Engineer: Which surface of the RNA-binding protein KhpA does this nanobody cover?

Target: MLKDLVEYIAKSLVDNPDDVVVTEIEGEQTSVIELKVAKEDLGKVIGKQGRTARAMRTLLGAASTKVRKRSVLEILE

Starting nanobody: EVQLVESGGGLVQPGGSLRLSCAASGFDFEDNDMSWVRQAPGKGLEWVATIKGKTGSTDYVDSVQGRFTISRDNAKKSLYLQMNSLRAEDTAVYYCARTVLNRGGNFLIILKRGQGTLVTVSS

Predicted starting complex, target first:
Amino acid sequence: MLKDLVEYIAKSLVDNPDDVVVTEIEGEQTSVIELKVAKEDLGKVIGKQGRTARAMRTLLGAASTKVRKRSVLEILE
Amino acid sequence: EVQLVESGGGLVQPGGSLRLSCAASGFDFEDNDMSWVRQAPGKGLEWVATIKGKTGSTDYVDSVQGRFTISRDNAKKSLYLQMNSLRAEDTAVYYCARTVLNRGGNFLIILKRGQGTLVTVSS
């Protein structure tokens, strides 16, 4: 659920959507979603001063209220 | 370029204390939430603690509450983690991370983390 939403958003933001890879790793206390993008697209996902990442956090945070674990998204190149 | 460099890890006996430091550069440190995350051998990343840039408010995972204290020095662009009453299960590589946290605290985005500093808690 969150994995698919992250993937959709990321592919909509980047110039190289075919390079987007999203992986989910379940832990006991934390669910980790890793978002890999092309190096040149990193700025498009984070945005100036983190503004795009903050907007993404707000949307994904609202979507994640149904999850009992803390969720972590890591953005990788 | 955002850079985060952790230091202060080492070998310590159970019940001991250790203070981790992180030097940050390449971004407006004071405007950013900062976190410590850790990775135990053979396991995934776990969130440990966050300190918000705007309010300075802190939050901790239940297993470290009361034992660990996150702090920051905006003038030095440094993040710290004071770890007391250490246990074997605290053994991990500890990462300093530039993060964003949602209002409810249930979702964390890691924008960048450092290379990590190893903490080993063993008799």
């Amino acid at each position: 659920m969150l994995k698919d939403l992250v993937e959709y958003i990321a592919k909509s933001l980047v110039d190289n959507p075919d390079d987007v890879v999203v992986t989910e790793i379940e832990g006991e206390q934390t669910s980790v979603i890793e978002l890999k993008v092309a190096k040149e697209d990193l700025g498009k996902v984070i945005g100036k001063q983190g503004r795009t990442a903050r907007a993404m956090r707000t949307l994904l945070g609202a979507a994640s209220t149904k999850v009992r674990k803390r969720s972590v998204l890591e953005i990788l190149e | 370029e955002v850079q985060l460099v952790e230091s202060g890890g080492g070998l310590v006996q159970p019940g001991g204390s250790l203070r981790l430091s992180c030097a940050a550069s390449g971004f407006d440190f004071e405007d950013n939430d900062m976190s410590w995350v850790r990775q135990a051998p053979g396991k995934g990343l776990e969130w440990v603690a966050t300190i918000k840039g705007k309010t300075g408010s802190t939050d901790y995972v239940d297993s470290v509450q009361g034992r660990f204290t996150i702090s920051r020095d905006n003038a030095k662009k440094s993040l710290y983690l004071q770890m007391n009453s250490l246990r074997a299960e605290d053994t991990a590589v500890y990462y300093c991370a530039r993060t964003v946290l949602n209002r409810g605290g249930n979702f964390l985005i890691i924008l960048k983390r450092g290379q990590g500093t190893l903490v080993t808690v063993s008799s």

Analyst: It covers a strand edge and the neighbouring helices. The binder's CDR3 loop pairs backbone to backbone with target S71, L73 and I75, numbering each chain sequentially. All structures and binding outcomes here are computed, not measured.

Engineer: Binder G105 makes a backbone hydrogen bond to target R70. Would G105L make this a poorer binder?

Analyst: Yes, a poorer one is predicted. The bond survives, so contacts don't explain it; the loop may need glycine's flexibility.

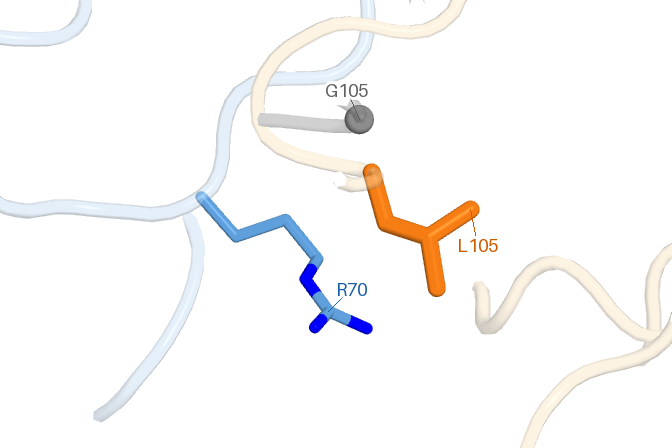
G105L beside target R70, with the old residue gray, the new one orange and the target blue. Only one of the repeated predictions is pictured each time, with dashes for its possible hydrogen bonds; a bond that most other predictions lack is treated as absent in the text.

Engineer: Binder L111 rests against target I46. Would L111H disrupt binding?

Analyst: Yes, predicted binding suffers. No reliable pose emerges, though histidine may be too polar for that hydrophobic neighbour.

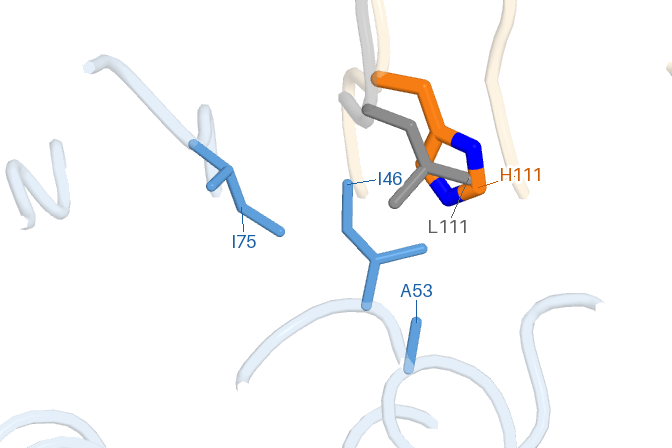
L111H with target I46, A53 and I75.

Engineer: Binder N102 touches target R57 and G61. What is expected of N102T/L111N, which also replaces that leucine?

Analyst: Binding is likely impaired relative to the start. Binder T102 keeps only target G61, while binder N111 touches target I46 and hydrogen-bonds to the target's G50 backbone. Hydrogen bonds to target R57 and S64 are lost elsewhere, which may matter, but neither mutation can be blamed alone.

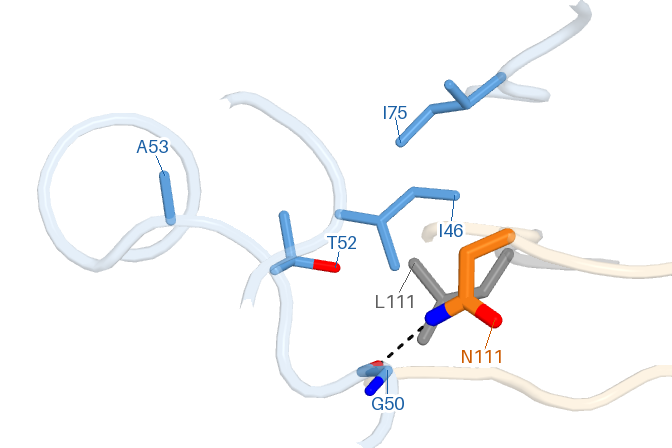
L111N with target I46, G50, T52, A53 and I75.

Engineer: Does N102S alone, at that same contact with target R57 and G61, enhance affinity?

Analyst: Yes, predicted affinity rises, making this the best design so far. Serine keeps target R57, which binder F107 now also touches, although binder D59 loses its salt bridge to target R70. A small, unbranched side chain may let the loop settle better.

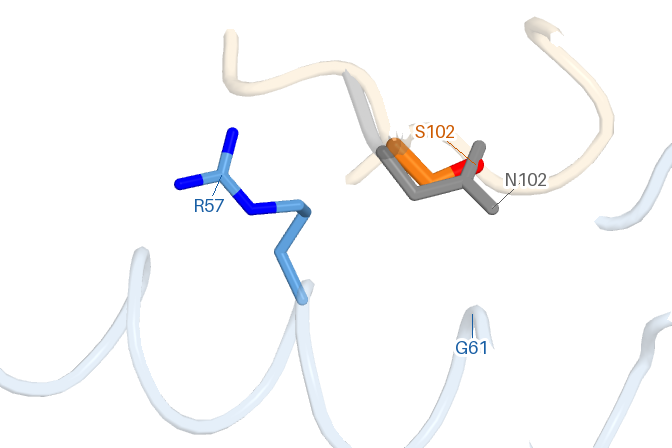
N102S with target R57 and G61.

Engineer: Binder F107 now contacts target L2, R57, L60, G61, S71 and L73. Suppose F107L were added. Would binding be poorer?

Analyst: No, it is modelled as better, and the mutation stays. Leucine touches just target L60, G61 and S71, suggesting that fit between helix and strand matters more than reach.

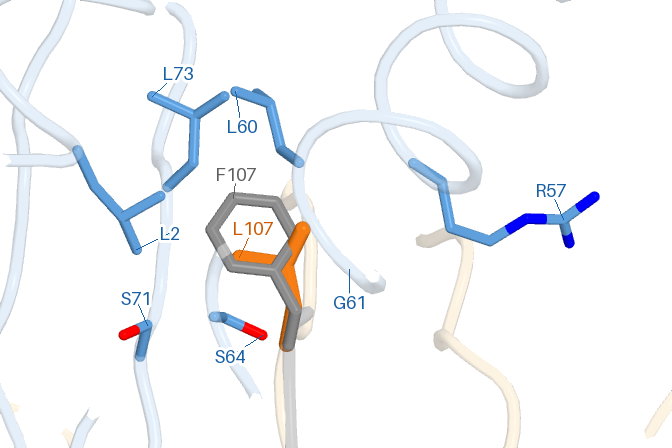
F107L with target residues including L60, G61 and S71.

Engineer: Binder V100 lies against target R54 and R57. Would V100L disrupt binding?

Analyst: No, it enhances predicted binding and is carried forward. Leucine keeps both arginines and reaches target A53, so its extra length probably covers more of the helix.

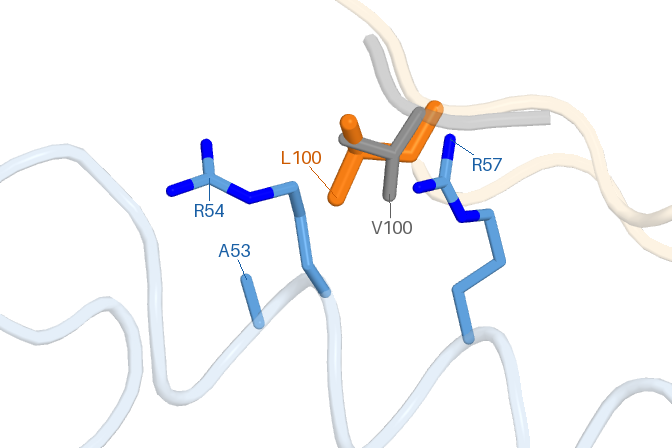
V100L with target A53, R54 and R57.

Engineer: Binder L101 only grazes target R57. How should L101W compare with the best design so far?

Analyst: Binding is likely much impaired. Tryptophan still only brushes that arginine, and binder I109 loses target M56. The bulky ring may disturb nearby packing.

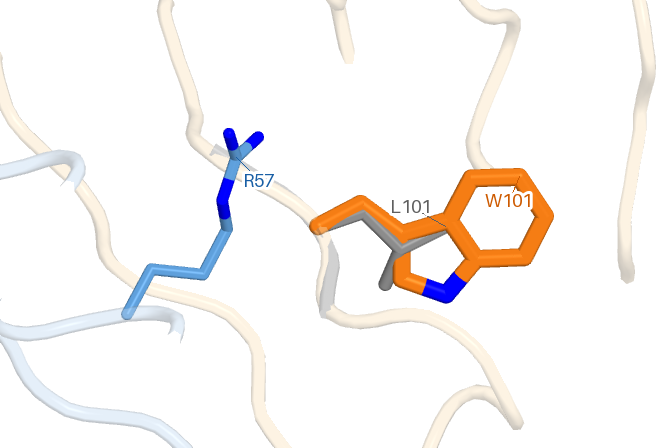
L101W beside target R57.

Engineer: Does G105D, replacing the glycine whose backbone bonds to target R70, enhance affinity?

Analyst: No, computed affinity falls sharply. Despite its opposite charge, aspartate hardly meets the arginine, and the hydrogen bond disappears. Together with G105L, this suggests the loop accommodates a side chain poorly here.

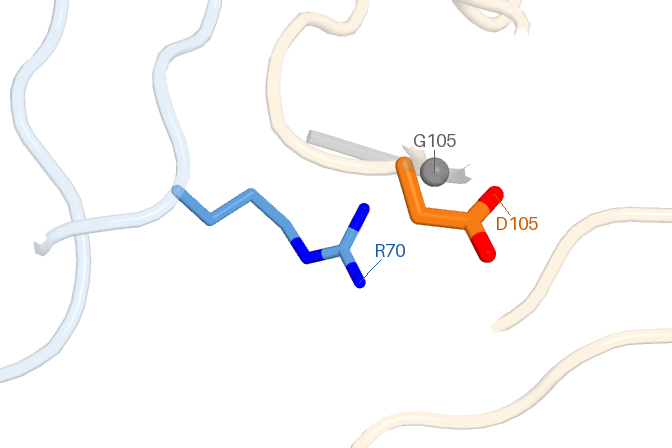
G105D beside target R70.

Engineer: Binder D28 in CDR1 and K54 in CDR2 have no lasting target contact. Would a D28T/K54G candidate be a poorer binder?

Analyst: No, it is predicted to be about as good, and isn't kept. Neither replacement engages the target, which probably explains the indifference.

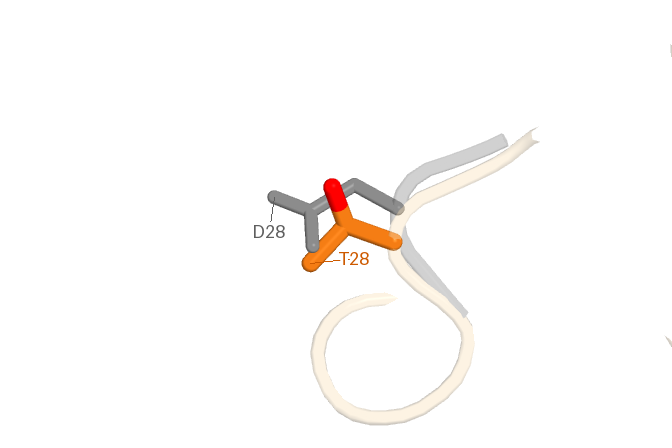
D28T, with no target residue close enough to draw.

Engineer: Binder I110 sits against target V72 and E74, its backbone paired with target L73 and I75. Would I110M disrupt binding?

Analyst: Yes, modelled binding weakens. The contacts are unchanged and offer no explanation, but beta-branched isoleucine may hold a strand shape better than flexible methionine.

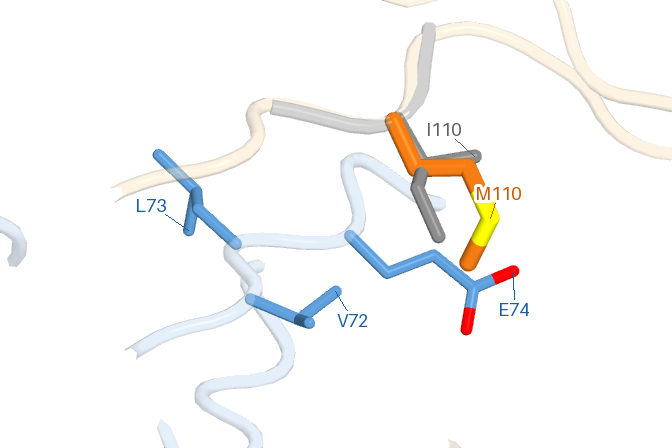
I110M with target V72, L73 and E74.

Engineer: Binder L107 touches target L60, G61 and S71. What is expected from reverting it, L107F, with V100L now present?

Analyst: Binding is likely impaired, so leucine stays. The ring adds target R57, S64 and L73, again suggesting that touching more residues needn't mean fitting better.

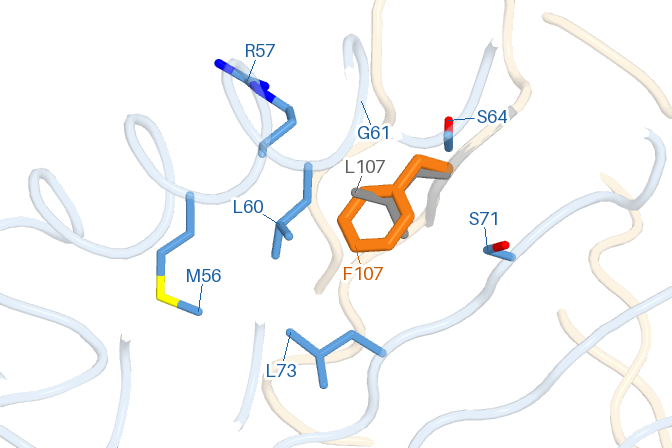
L107F with target residues including R57, L60, S64 and L73.

Engineer: Does I110K, replacing the isoleucine against target V72 and E74, enhance affinity?

Analyst: No, predicted affinity is greatly diminished, and the binder can't be placed reliably. Lysine could in principle pair with the glutamate, but hydrophobic, strand-favoring character probably matters more.

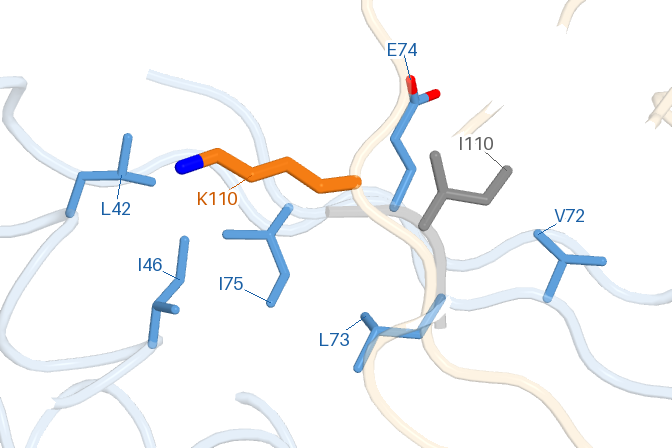
I110K laid onto the earlier design's pose, with target residues including V72, L73, E74 and I75.

Engineer: Binder K52 in CDR2 and T99 in CDR3 make no consistent target contact. Suppose K52R/T99S were present. Would binding be poorer?

Analyst: No, better binding is predicted, and both join the best design so far. Neither new residue steadily touches the target, so contacts don't explain the gain, and neither earns individual credit.

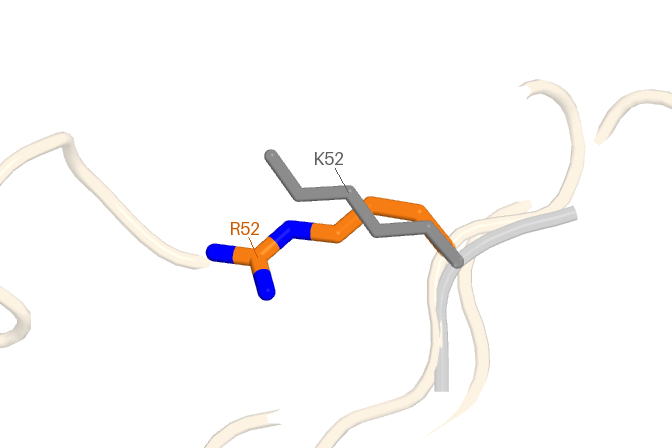
K52R, with no target residue near enough to show.

Engineer: Binder N106 touches target S64 and pairs with the backbone of target S71. Would N106H disrupt binding?

Analyst: No, modelled binding looks undisturbed, though the mutation isn't adopted. Histidine keeps both contacts and adds target T65, while binder K43 gains a salt bridge to target E28. The preserved backbone pairing may be what counts.

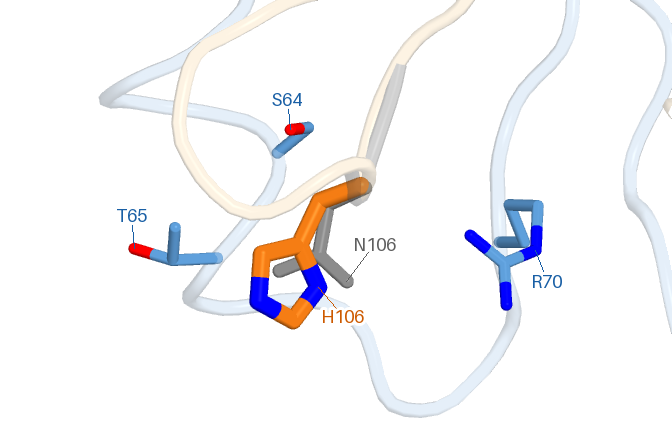
N106H with target S64, T65 and R70.

Engineer: Binder I110 still lies against target V72 and E74. What is expected of I110K with K52R/T99S in place?

Analyst: Binding is likely severely impaired, again without a trustworthy pose. The repeat suggests that lysine itself is unsuitable here in either background.

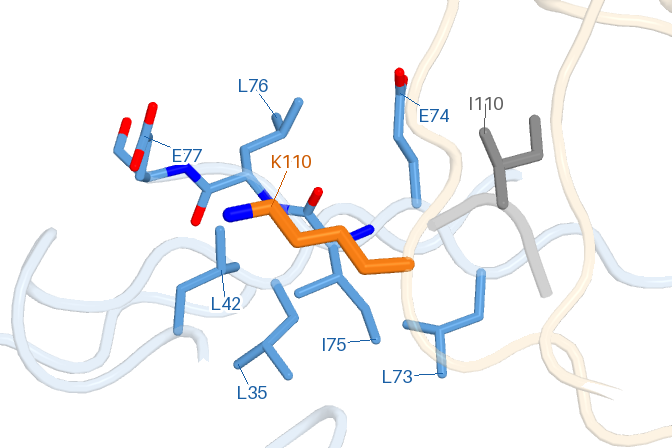
I110K overlaid on the earlier design's pose, with target residues including L73, E74 and I75.

Engineer: Binder D33 in CDR1 forms a salt bridge with target R57. Does D33Y enhance affinity?

Analyst: No, computed affinity is diminished. Tyrosine scarcely contacts the arginine, and losing the charge pair is the probable cost.

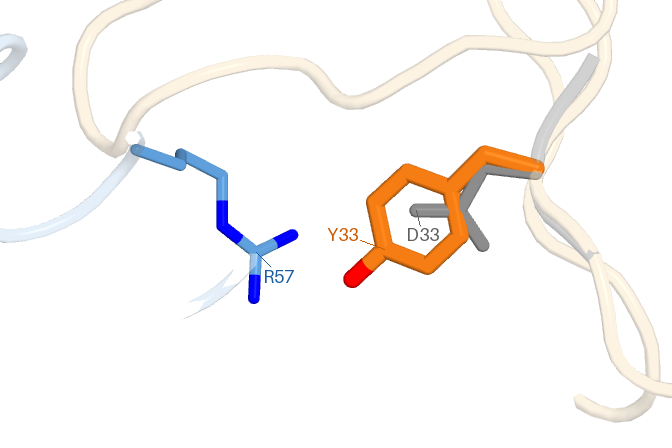
D33Y beside target R57.

Engineer: Binder L101 still just brushes target R57. Would L101F make a poorer binder?

Analyst: Yes, a poorer one is expected. Phenylalanine only skims target R57 and R70, and binder G105 loses its hydrogen bond to the latter. Like tryptophan, it may unsettle the loop while adding little packing.

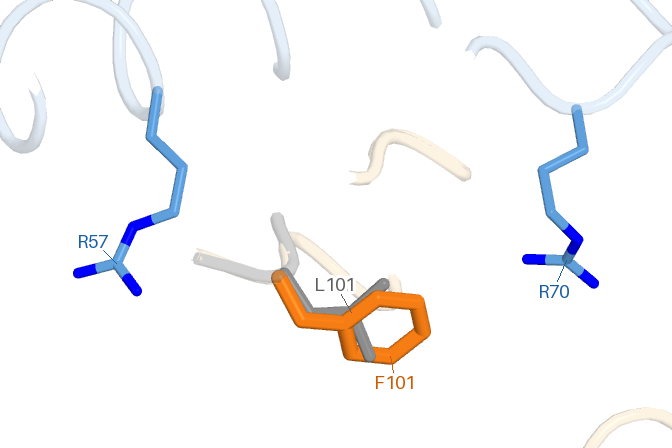
L101F with target R57 and R70.

Engineer: Which candidate is best overall?

Analyst: The one carrying K52R/T99S/V100L/N102S/F107L. It is predicted to bind far better than the start, with a confidently modelled interface.

Final nanobody: EVQLVESGGGLVQPGGSLRLSCAASGFDFEDNDMSWVRQAPGKGLEWVATIRGKTGSTDYVDSVQGRFTISRDNAKKSLYLQMNSLRAEDTAVYYCARSLLSRGGNLLIILKRGQGTLVTVSS

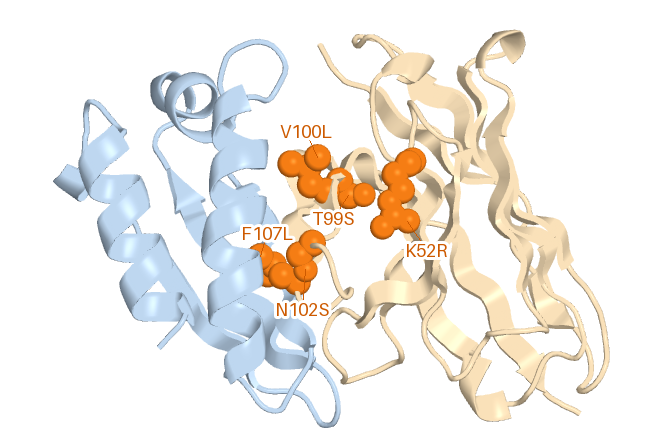
The whole final complex, with the target pale blue, the binder pale orange and side chains that differ from the start as orange spheres.

Engineer: What does this target want from a binder?

Analyst: The predictions favor a CDR3 that extends the target's sheet, with binder N106, L108 and I110 pairing along the backbone of target S71, L73 and I75. At binder position 110, they prefer hydrophobic, beta-branched isoleucine.

They also favor aliphatic side chains against the helix: binder L100 on target A53, R54 and R57, binder L107 on target L60 and G61, and binder I109 on target M56 and R57. Small residues suit the intervening loop, with serine at 102 and glycine at 105.

Around that core, binder D33 and R113 form salt bridges with target R57 and E74 respectively, and binder W47 rests on target R70. Binder W47, L108, I109 and R113 are never varied, so their roles rest on modelled contacts alone.

In the binder, the predictions argue against aromatic rings at 101 and 107, replacing G105, methionine or especially lysine at 110, histidine at 111, and trading the charge of D33 for tyrosine.